# Mutations in a nanobody modelled against L-dopachrome isomerase

Target, L-dopachrome isomerase from Unionidae: MTLTHVTVVLRTNVPPESIQKEFLSKMTTFISNLFGAETGNVVVELHTNIQMMRAGSTSPMINMNVHHNSDKVGTAKVELAGSIAQFLSREISMPFDRTQVLFFDTRKCS

Starting nanobody, numbered sequentially along the chain: QVQLQESGGGLVQPGGSLRLSCAASGTDIEDYGMGWYRQAPGKERELVASIFINDYTKYAESVEGRFTISRDNVKNTLYLQMNSLKPEDTAMYYCRDFKSLSWGQGTQVTVSS

Folding the sequences together gives this model.
Amino acid sequence: MTLTHVTVVLRTNVPPESIQKEFLSKMTTFISNLFGAETGNVVVELHTNIQMMRAGSTSPMINMNVHHNSDKVGTAKVELAGSIAQFLSREISMPFDRTQVLFFDTRKCS
Amino acid sequence: QVQLQESGGGLVQPGGSLRLSCAASGTDIEDYGMGWYRQAPGKERELVASIFINDYTKYAESVEGRFTISRDNVKNTLYLQMNSLKPEDTAMYYCRDFKSLSWGQGTQVTVSS
């Protein structure tokens, strides 16, 4: 059985000061629980102060790419993306409807 | 172990209403979001409505304006209020927890004249 690995790359227009210092560890734990991956197999990469616009607005927003080798994603993209958006809304006050989550299966990118 | 139990289905005339319930245990429905799905005979199971934090909800186009998803986090129960029912809403209805991706056993909704 191949161990699950997940790398998440977050890009947002909010400044780093608006994101709590515990965010990287909280996101790691959240992704670990969501995918059933050991925390040692989770990578979280956060990019702040990005110039971004969605639907003509520069209001707070986030784009997140999830690179994974998990069979869980398959037909459950809406469910998993919603769970991630809910986490971001709770933890950093990111508007739920201005969060985009895309999934990339690393087994298909080699 | 996550357990999901749907109830509230039945036979109803077109234009009628039903309220479905999904009692959850083994998971906190507030933490990850939940959804209602339906499956008509010979068709794939489809997402009908989903609910997330701060009652952020999304609906399939075919039910928007007629169905309302809601939840009671104290009772750990998910609801689907179905109004203005049509024959094409006839299906087995399932709830789903978005962390475990578990399914309930389903409750049958039949809309016929």
């Amino acid at each position: 059985m191949t161990l699950t690995h997940v790398t998440v790359v977050l890009r947002t227009n909010v400044p780093p000061e608006s994101i709590q210092k515990e965010f990287l560890s909280k996101m790691t734990t959240f992704i670990s629980n969501l995918f059933g991956a050991e925390t040692g197999n989770v990578v979280v990469e956060l990019h702040t102060n990005i110039q971004m616009m969605r639907a003509g607005s520069t209001s707070p927003m986030i784009n997140m790419n999830v690179h994974h080798n998990s069979d869980k994603v398959g037909t459950a993209k809406v469910e998993l993306a919603g769970s991630i958006a809910q986490f971001l809304s709770r933890e950093i006050s990111m508007p739920f409807d201005r969060t985009q989550v895309l999934f990339f299966d690393t087994r298909k990118c080699s | 172990q996550v357990q999901l139990q749907e109830s509230g289905g039945g036979l109803v005339q077109p234009g009628g209403s039903l309220r479905l319930s999904c009692a959850a245990s083994g998971t906190d429905i507030e933490d990850y979001g939940m959804g209602w799905y339906r499956q008509a005979p010979g068709k794939e199971r489809e997402l009908v409505a989903s609910i997330f934090i701060n009652d952020y909800t999304k609906y399939a186009e075919s039910v928007e304006g007629r169905f309302t998803i809601s939840r009671d986090n104290v009772k750990n129960t998910l609801y689907l209020q179905m109004n203005s029912l049509k024959p094409e809403d006839t299906a087995m209805y399932y709830c789903r927890d978005f962390k475990s991706l578990s399914w309930g056993q389903g409750t049958q909704v039949t809309v016929s004249s």

All structures and binding effects described here are computed predictions, not experimental measurements.

Mutant 1. Changing glycine 33 to proline in CDR1 seems, in the model, to enhance affinity. Glycine only grazes the target's Gln86, whereas the proline ring rests against both Ser83 and Gln86 on a target helix. The binder's Ile53 also gains contact with target Phe96. Proline probably helps by filling space and stiffening the loop. This mutant becomes the working design.

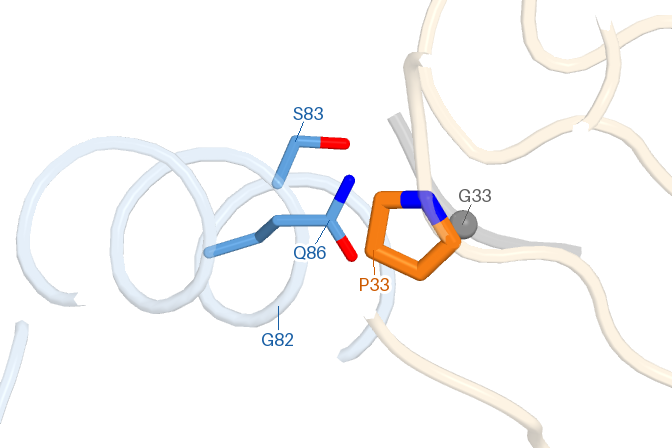
Glycine 33 to proline beside target Gly82, Ser83 and Gln86, with the old side chain gray, the new one orange and target residues blue. Dashes in these pictures mark polar contacts in a single prediction; the discussion ignores those that don't recur across predictions.

Mutant 2. Tyrosine 32 to serine, isoleucine 53 to tyrosine and lysine 99 to phenylalanine together improve predicted affinity. In CDR1, Ser32 gives up the tyrosine's contact with target Phe30. In CDR3, Phe99 reaches that residue, keeps the lysine's contacts with Asn33 and Leu34, and adds a backbone hydrogen bond to Ser83. An aromatic ring plausibly suits this largely nonpolar patch better than a charge. In CDR2, Tyr53 still lies against target Gln86 and Arg90 but loses Phe96. The binder's Asp31 gains a salt bridge to Arg90, and its Glu30 a backbone hydrogen bond. No single mutation can be credited, and all three are carried forward.

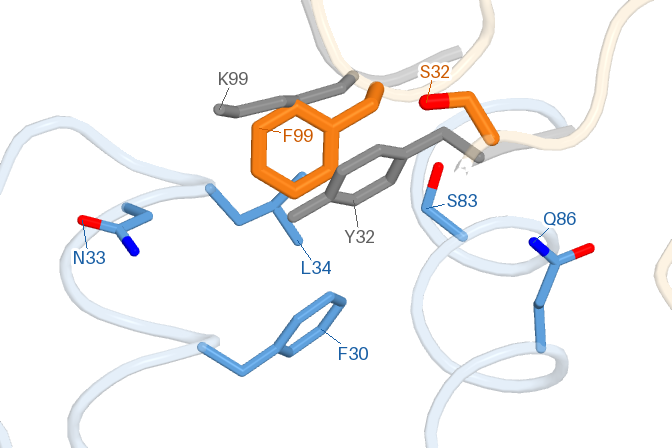
Lysine 99 to phenylalanine and tyrosine 32 to serine, with target Phe30, Asn33, Leu34, Ser83 and Gln86.

Mutant 3. With aspartate 31 changed to tyrosine, predicted binding is severely impaired. The backbone hydrogen bond to target Gln86 survives, but the salt bridge to Arg90 disappears, as does the bond from the binder's Glu30 to that arginine. A neutral ring apparently cannot replace the charge pairing. Asp31 stays.

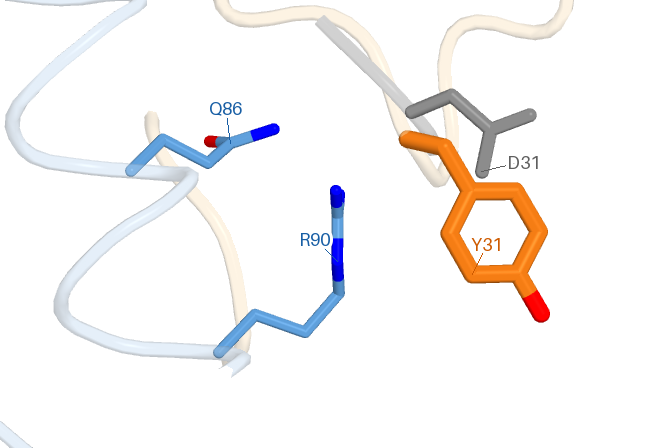
Aspartate 31 to tyrosine, with target Gln86 and Arg90.

Mutant 4. Phenylalanine 52 to tyrosine in CDR2 is predicted to be beneficial. Either ring lies against target Gly82, whose lack of a side chain leaves room on the helix, and against Phe96 in a loop. The added hydroxyl finds no evident partner, so the contacts do not explain the gain. Tyr52 joins the working design.

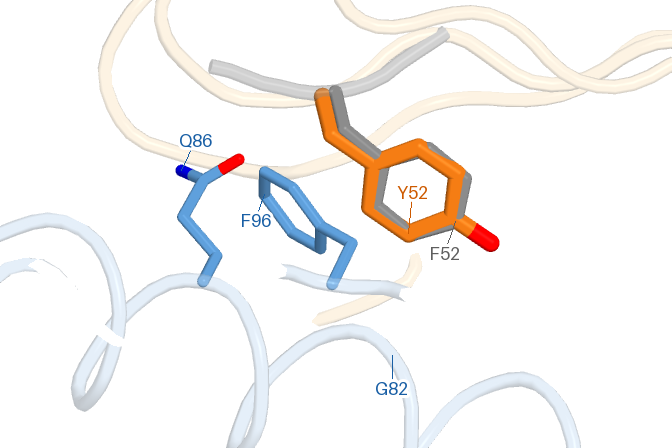
Phenylalanine 52 to tyrosine, with target Gly82, Gln86 and Phe96.

Mutant 5. After glutamate 30 to lysine, serine 32 to glutamate and tyrosine 53 to phenylalanine, the target is expected to be bound far less well. Glu30 brushes target Gln86 and Arg90, while Lys30 makes no lasting contact, perhaps because the arginine repels it. Glu32, like serine, is marginal to the interface. Phe53 retains target Gln86 and Arg90 but loses Ser89. The blame cannot be apportioned, and none is kept.

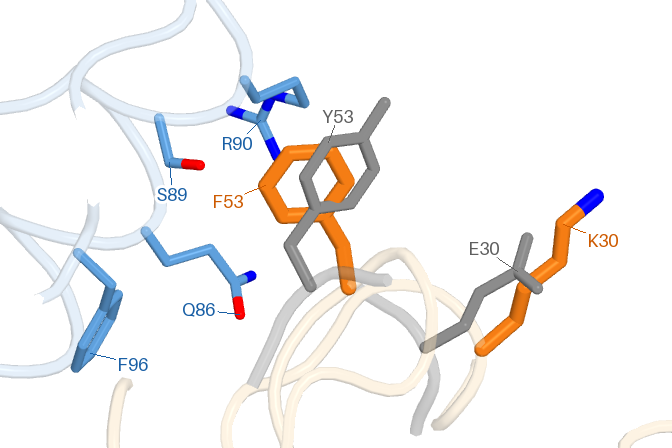
Tyrosine 53 to phenylalanine and glutamate 30 to lysine, with target Gln86, Ser89, Arg90 and Phe96.

Mutant 6. Phenylalanine 98 to valine in CDR3 appears to diminish computed affinity sharply. Phe98 lies against target Glu79 and makes a backbone hydrogen bond to Ser83. With valine, the complex cannot be modelled reliably. A short, branched side chain may be unable to cover the same surface. Phe98 remains.

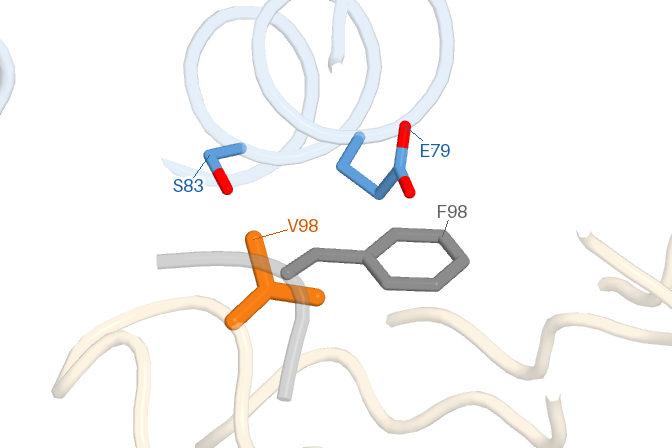
Phenylalanine 98 to valine, with target Glu79 and Ser83.

Mutant 7. For phenylalanine 98 to threonine, the prediction is a steep decline from the working design, again with no dependable binding geometry. Threonine is about the size of valine, and its hydroxyl, which could in principle bond to target Glu79 or Ser83, evidently does not compensate for the ring. The mutation is dropped.

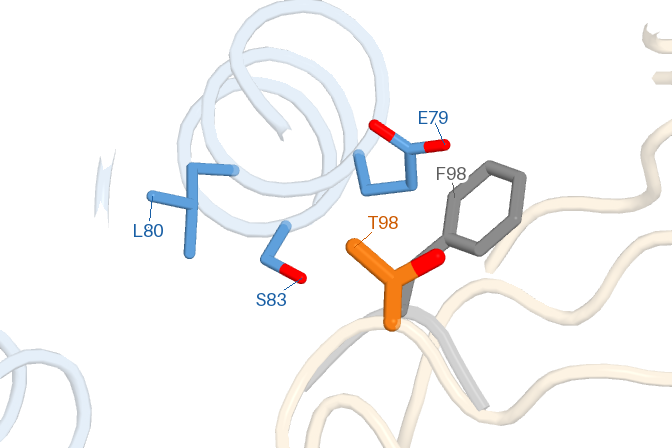
Phenylalanine 98 to threonine, overlaid on the working design's pose, with target Glu79, Leu80 and Ser83.

Mutant 8. Under aspartate 31 to tyrosine, serine 32 to threonine and leucine 101 to tyrosine, modelled binding is greatly weakened and the nanobody's placement is uncertain. In the working design, CDR3's Leu101 nestles among target Lys72, Ala76, Glu79 and Leu80, where tyrosine might be too bulky. However, Tyr31 is already damaging alone, so the result says little about positions 32 and 101. None is adopted.

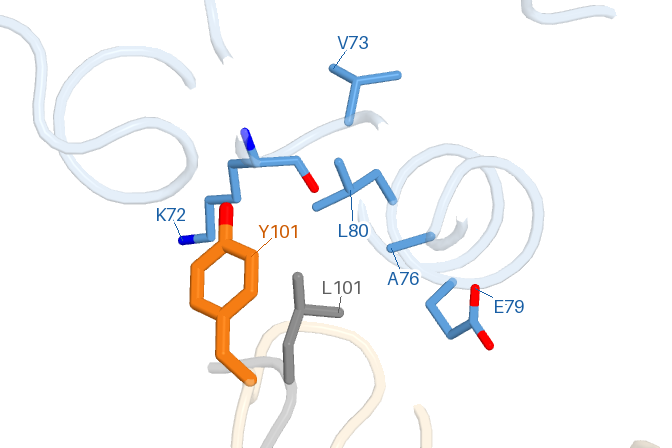
Leucine 101 to tyrosine, overlaid on the working design's pose, with target Lys72, Val73, Ala76, Glu79 and Leu80.

Mutant 9. The model judges proline 33 to aspartate strongly detrimental and offers no trustworthy complex. Aspartate removes the ring that sits against target Ser83 and Gln86, frees the backbone and brings a charge to a closely packed spot. Any of these could contribute. Pro33 is retained.

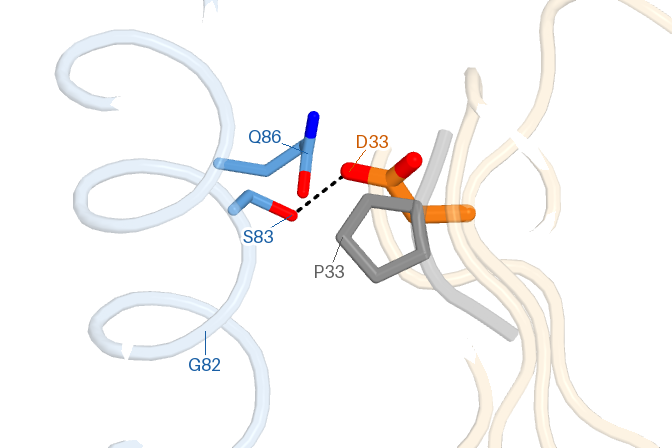
Proline 33 to aspartate, with target Gly82, Ser83 and Gln86.

Mutant 10. Following phenylalanine 98 to glutamine, the nanobody is expected to bind much more weakly, and its position on the target is unresolved. Glutamine reaches further than valine or threonine, yet also fails to stand in for the ring against target Glu79. This suggests that a broad, flat face matters more than reach. The working design is unchanged.

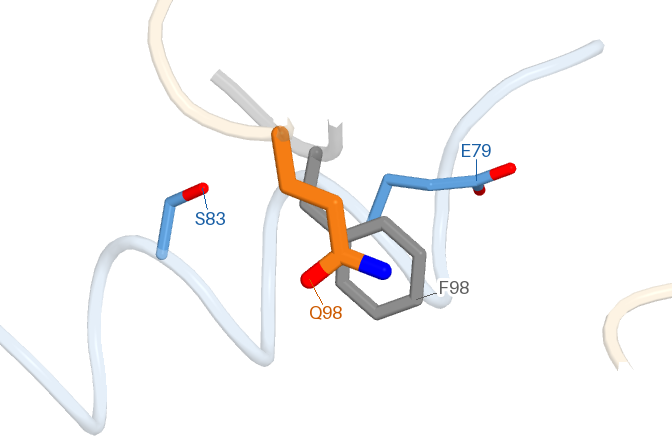
Phenylalanine 98 to glutamine, with target Glu79 and Ser83.

Mutant 11. Tyrosine 56 to tryptophan, phenylalanine 98 to asparagine and leucine 101 to isoleucine seem to cut predicted affinity heavily, leaving no reliable structure. The mutations enlarge the CDR2 ring that meets target Phe96 and reshape the side chain beside target Ala76 and Leu80. Losing the ring at binder position 98 could be enough to explain the result, so Trp56 and Ile101 cannot be judged. All are discarded.

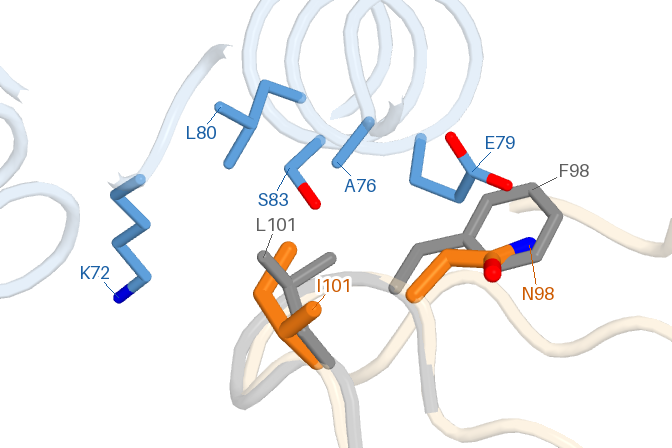
Leucine 101 to isoleucine and phenylalanine 98 to asparagine, overlaid on the working design's pose, with target Lys72, Ala76, Glu79, Leu80 and Ser83.

Mutant 12. With serine 32 to asparagine, tyrosine 52 to glutamine and tyrosine 53 to glycine, computed affinity falls far below that of the working design. No convincing complex emerges. Ser32 contributes little contact, but the two CDR2 rings cover target Gly82, Gln86, Ser89, Arg90 and Phe96. Removing both plausibly strips away too much packing, though neither is tested separately here. The mutant is set aside.

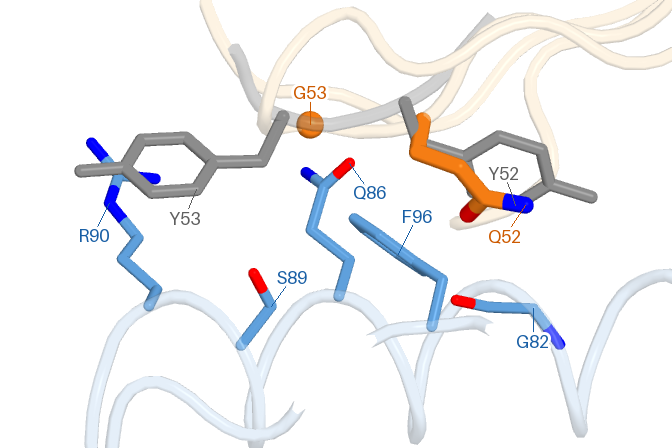
Tyrosine 52 to glutamine and tyrosine 53 to glycine, overlaid on the working design's pose, with target Gly82, Gln86, Ser89, Arg90 and Phe96.

Mutant 13. Under proline 33 to glycine, arginine 96 to lysine and phenylalanine 98 to serine, predicted binding is badly impaired and the docking is indeterminate. In the working design, CDR3's Arg96 lies along target Glu79 and forms a salt bridge with it. Lysine keeps the charge but lacks the flat guanidinium group. Its effect is obscured by the simultaneous loss of the rings at binder positions 33 and 98. None is kept.

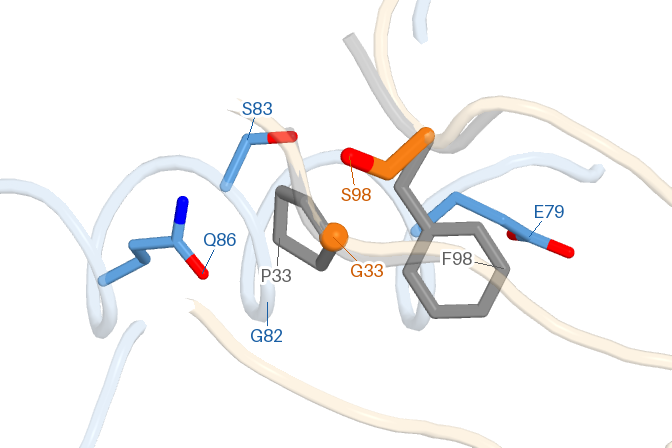
Phenylalanine 98 to serine and proline 33 to glycine, overlaid on the working design's pose, with target Glu79, Gly82, Ser83 and Gln86.

Mutant 14. Tyrosine 52 to isoleucine is predicted to be highly detrimental, with no well-defined complex. Isoleucine is hydrophobic but branched, and probably cannot lie across target Gly82 and Phe96 as either tyrosine or phenylalanine does. Tyr52 stays.

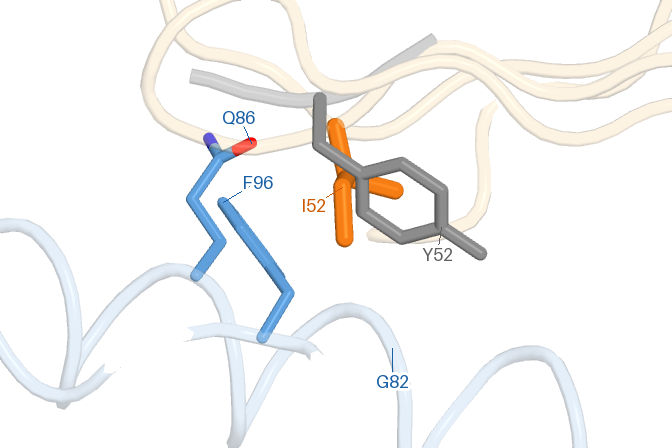
Tyrosine 52 to isoleucine, with target Gly82, Gln86 and Phe96.

Mutant 15. Following serine 32 to tyrosine, proline 33 to glycine and phenylalanine 98 to tyrosine, much poorer binding is expected. Tyr98 preserves the phenylalanine's contacts, but Gly33 only skims target Gln86. Tyr32 regains target Phe30 and a backbone hydrogen bond to Ser83, while the binder's Phe99 loses both, which hints at competition. New backbone bonds from binder Glu30 and Asp31 to target Gln86 and Arg90, respectively, do not make up the loss. The mutant is not adopted.

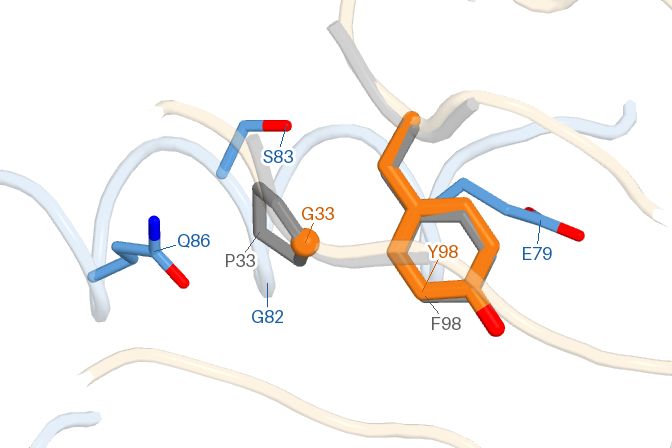
Phenylalanine 98 to tyrosine and proline 33 to glycine, with target Glu79, Gly82, Ser83 and Gln86.

Mutant 16. Serine 32 to tyrosine, proline 33 to glycine and tyrosine 52 to phenylalanine together appear to reduce modelled affinity greatly. CDR1 behaves as in mutant 15, and the binder's Phe99 again loses its bond to target Ser83. Phe52 adds contact with target Gln86, to no evident benefit. The result agrees with the earlier preferences for Pro33 and Tyr52, and the working design stands.

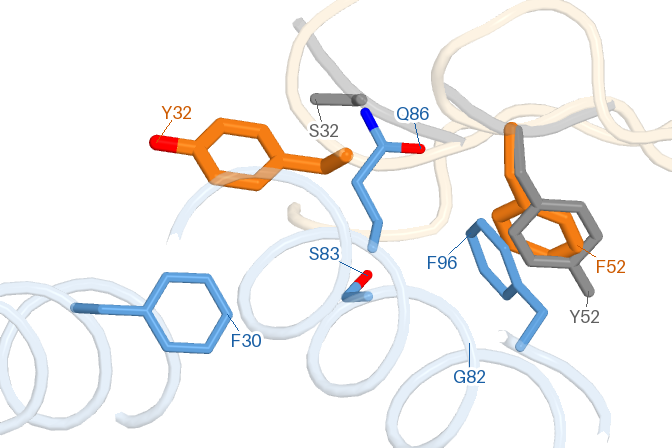
Tyrosine 52 to phenylalanine and serine 32 to tyrosine, with target Phe30, Gly82, Ser83, Gln86 and Phe96.

The best design is mutant 4, carrying Ser32, Pro33, Tyr52, Tyr53 and Phe99. It is predicted to bind far better than the starting nanobody, through a confidently modelled interface.

Final sequence: QVQLQESGGGLVQPGGSLRLSCAASGTDIEDSPMGWYRQAPGKERELVASIYYNDYTKYAESVEGRFTISRDNVKNTLYLQMNSLKPEDTAMYYCRDFFSLSWGQGTQVTVSS

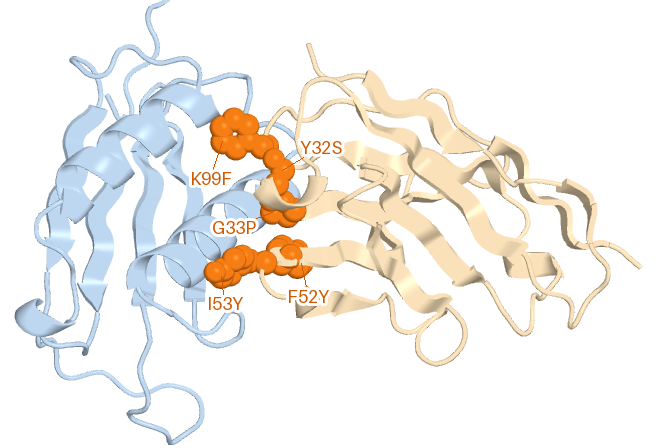
The final complex, with the target pale blue, the binder pale orange and side chains that differ from the start as orange spheres.

The predictions favor a binder that covers the target helix from Glu79 to Arg90 with rings and meets its charges at both ends. Binder Asp31 pairs with target Arg90, while binder Arg96 and the framework's Tyr37 engage target Glu79. Single mutations support an acid at binder position 31, proline at 33 against target Ser83 and Gln86, tyrosine at 52 over Gly82 and Phe96, and phenylalanine at 98 against Glu79.

Other preferences rest on contacts and combined mutations. They are a small residue at binder position 32, tyrosine at 53 along target Gln86 to Arg90, a ring at 56 against Phe96, phenylalanine at 99 on Phe30 and Leu34, and leucine at 101 beside Ala76 and Leu80. The predictions argue against nonaromatic residues at binder positions 52 and 98, glycine or aspartate at 33, and losing the negative charge that faces target Arg90.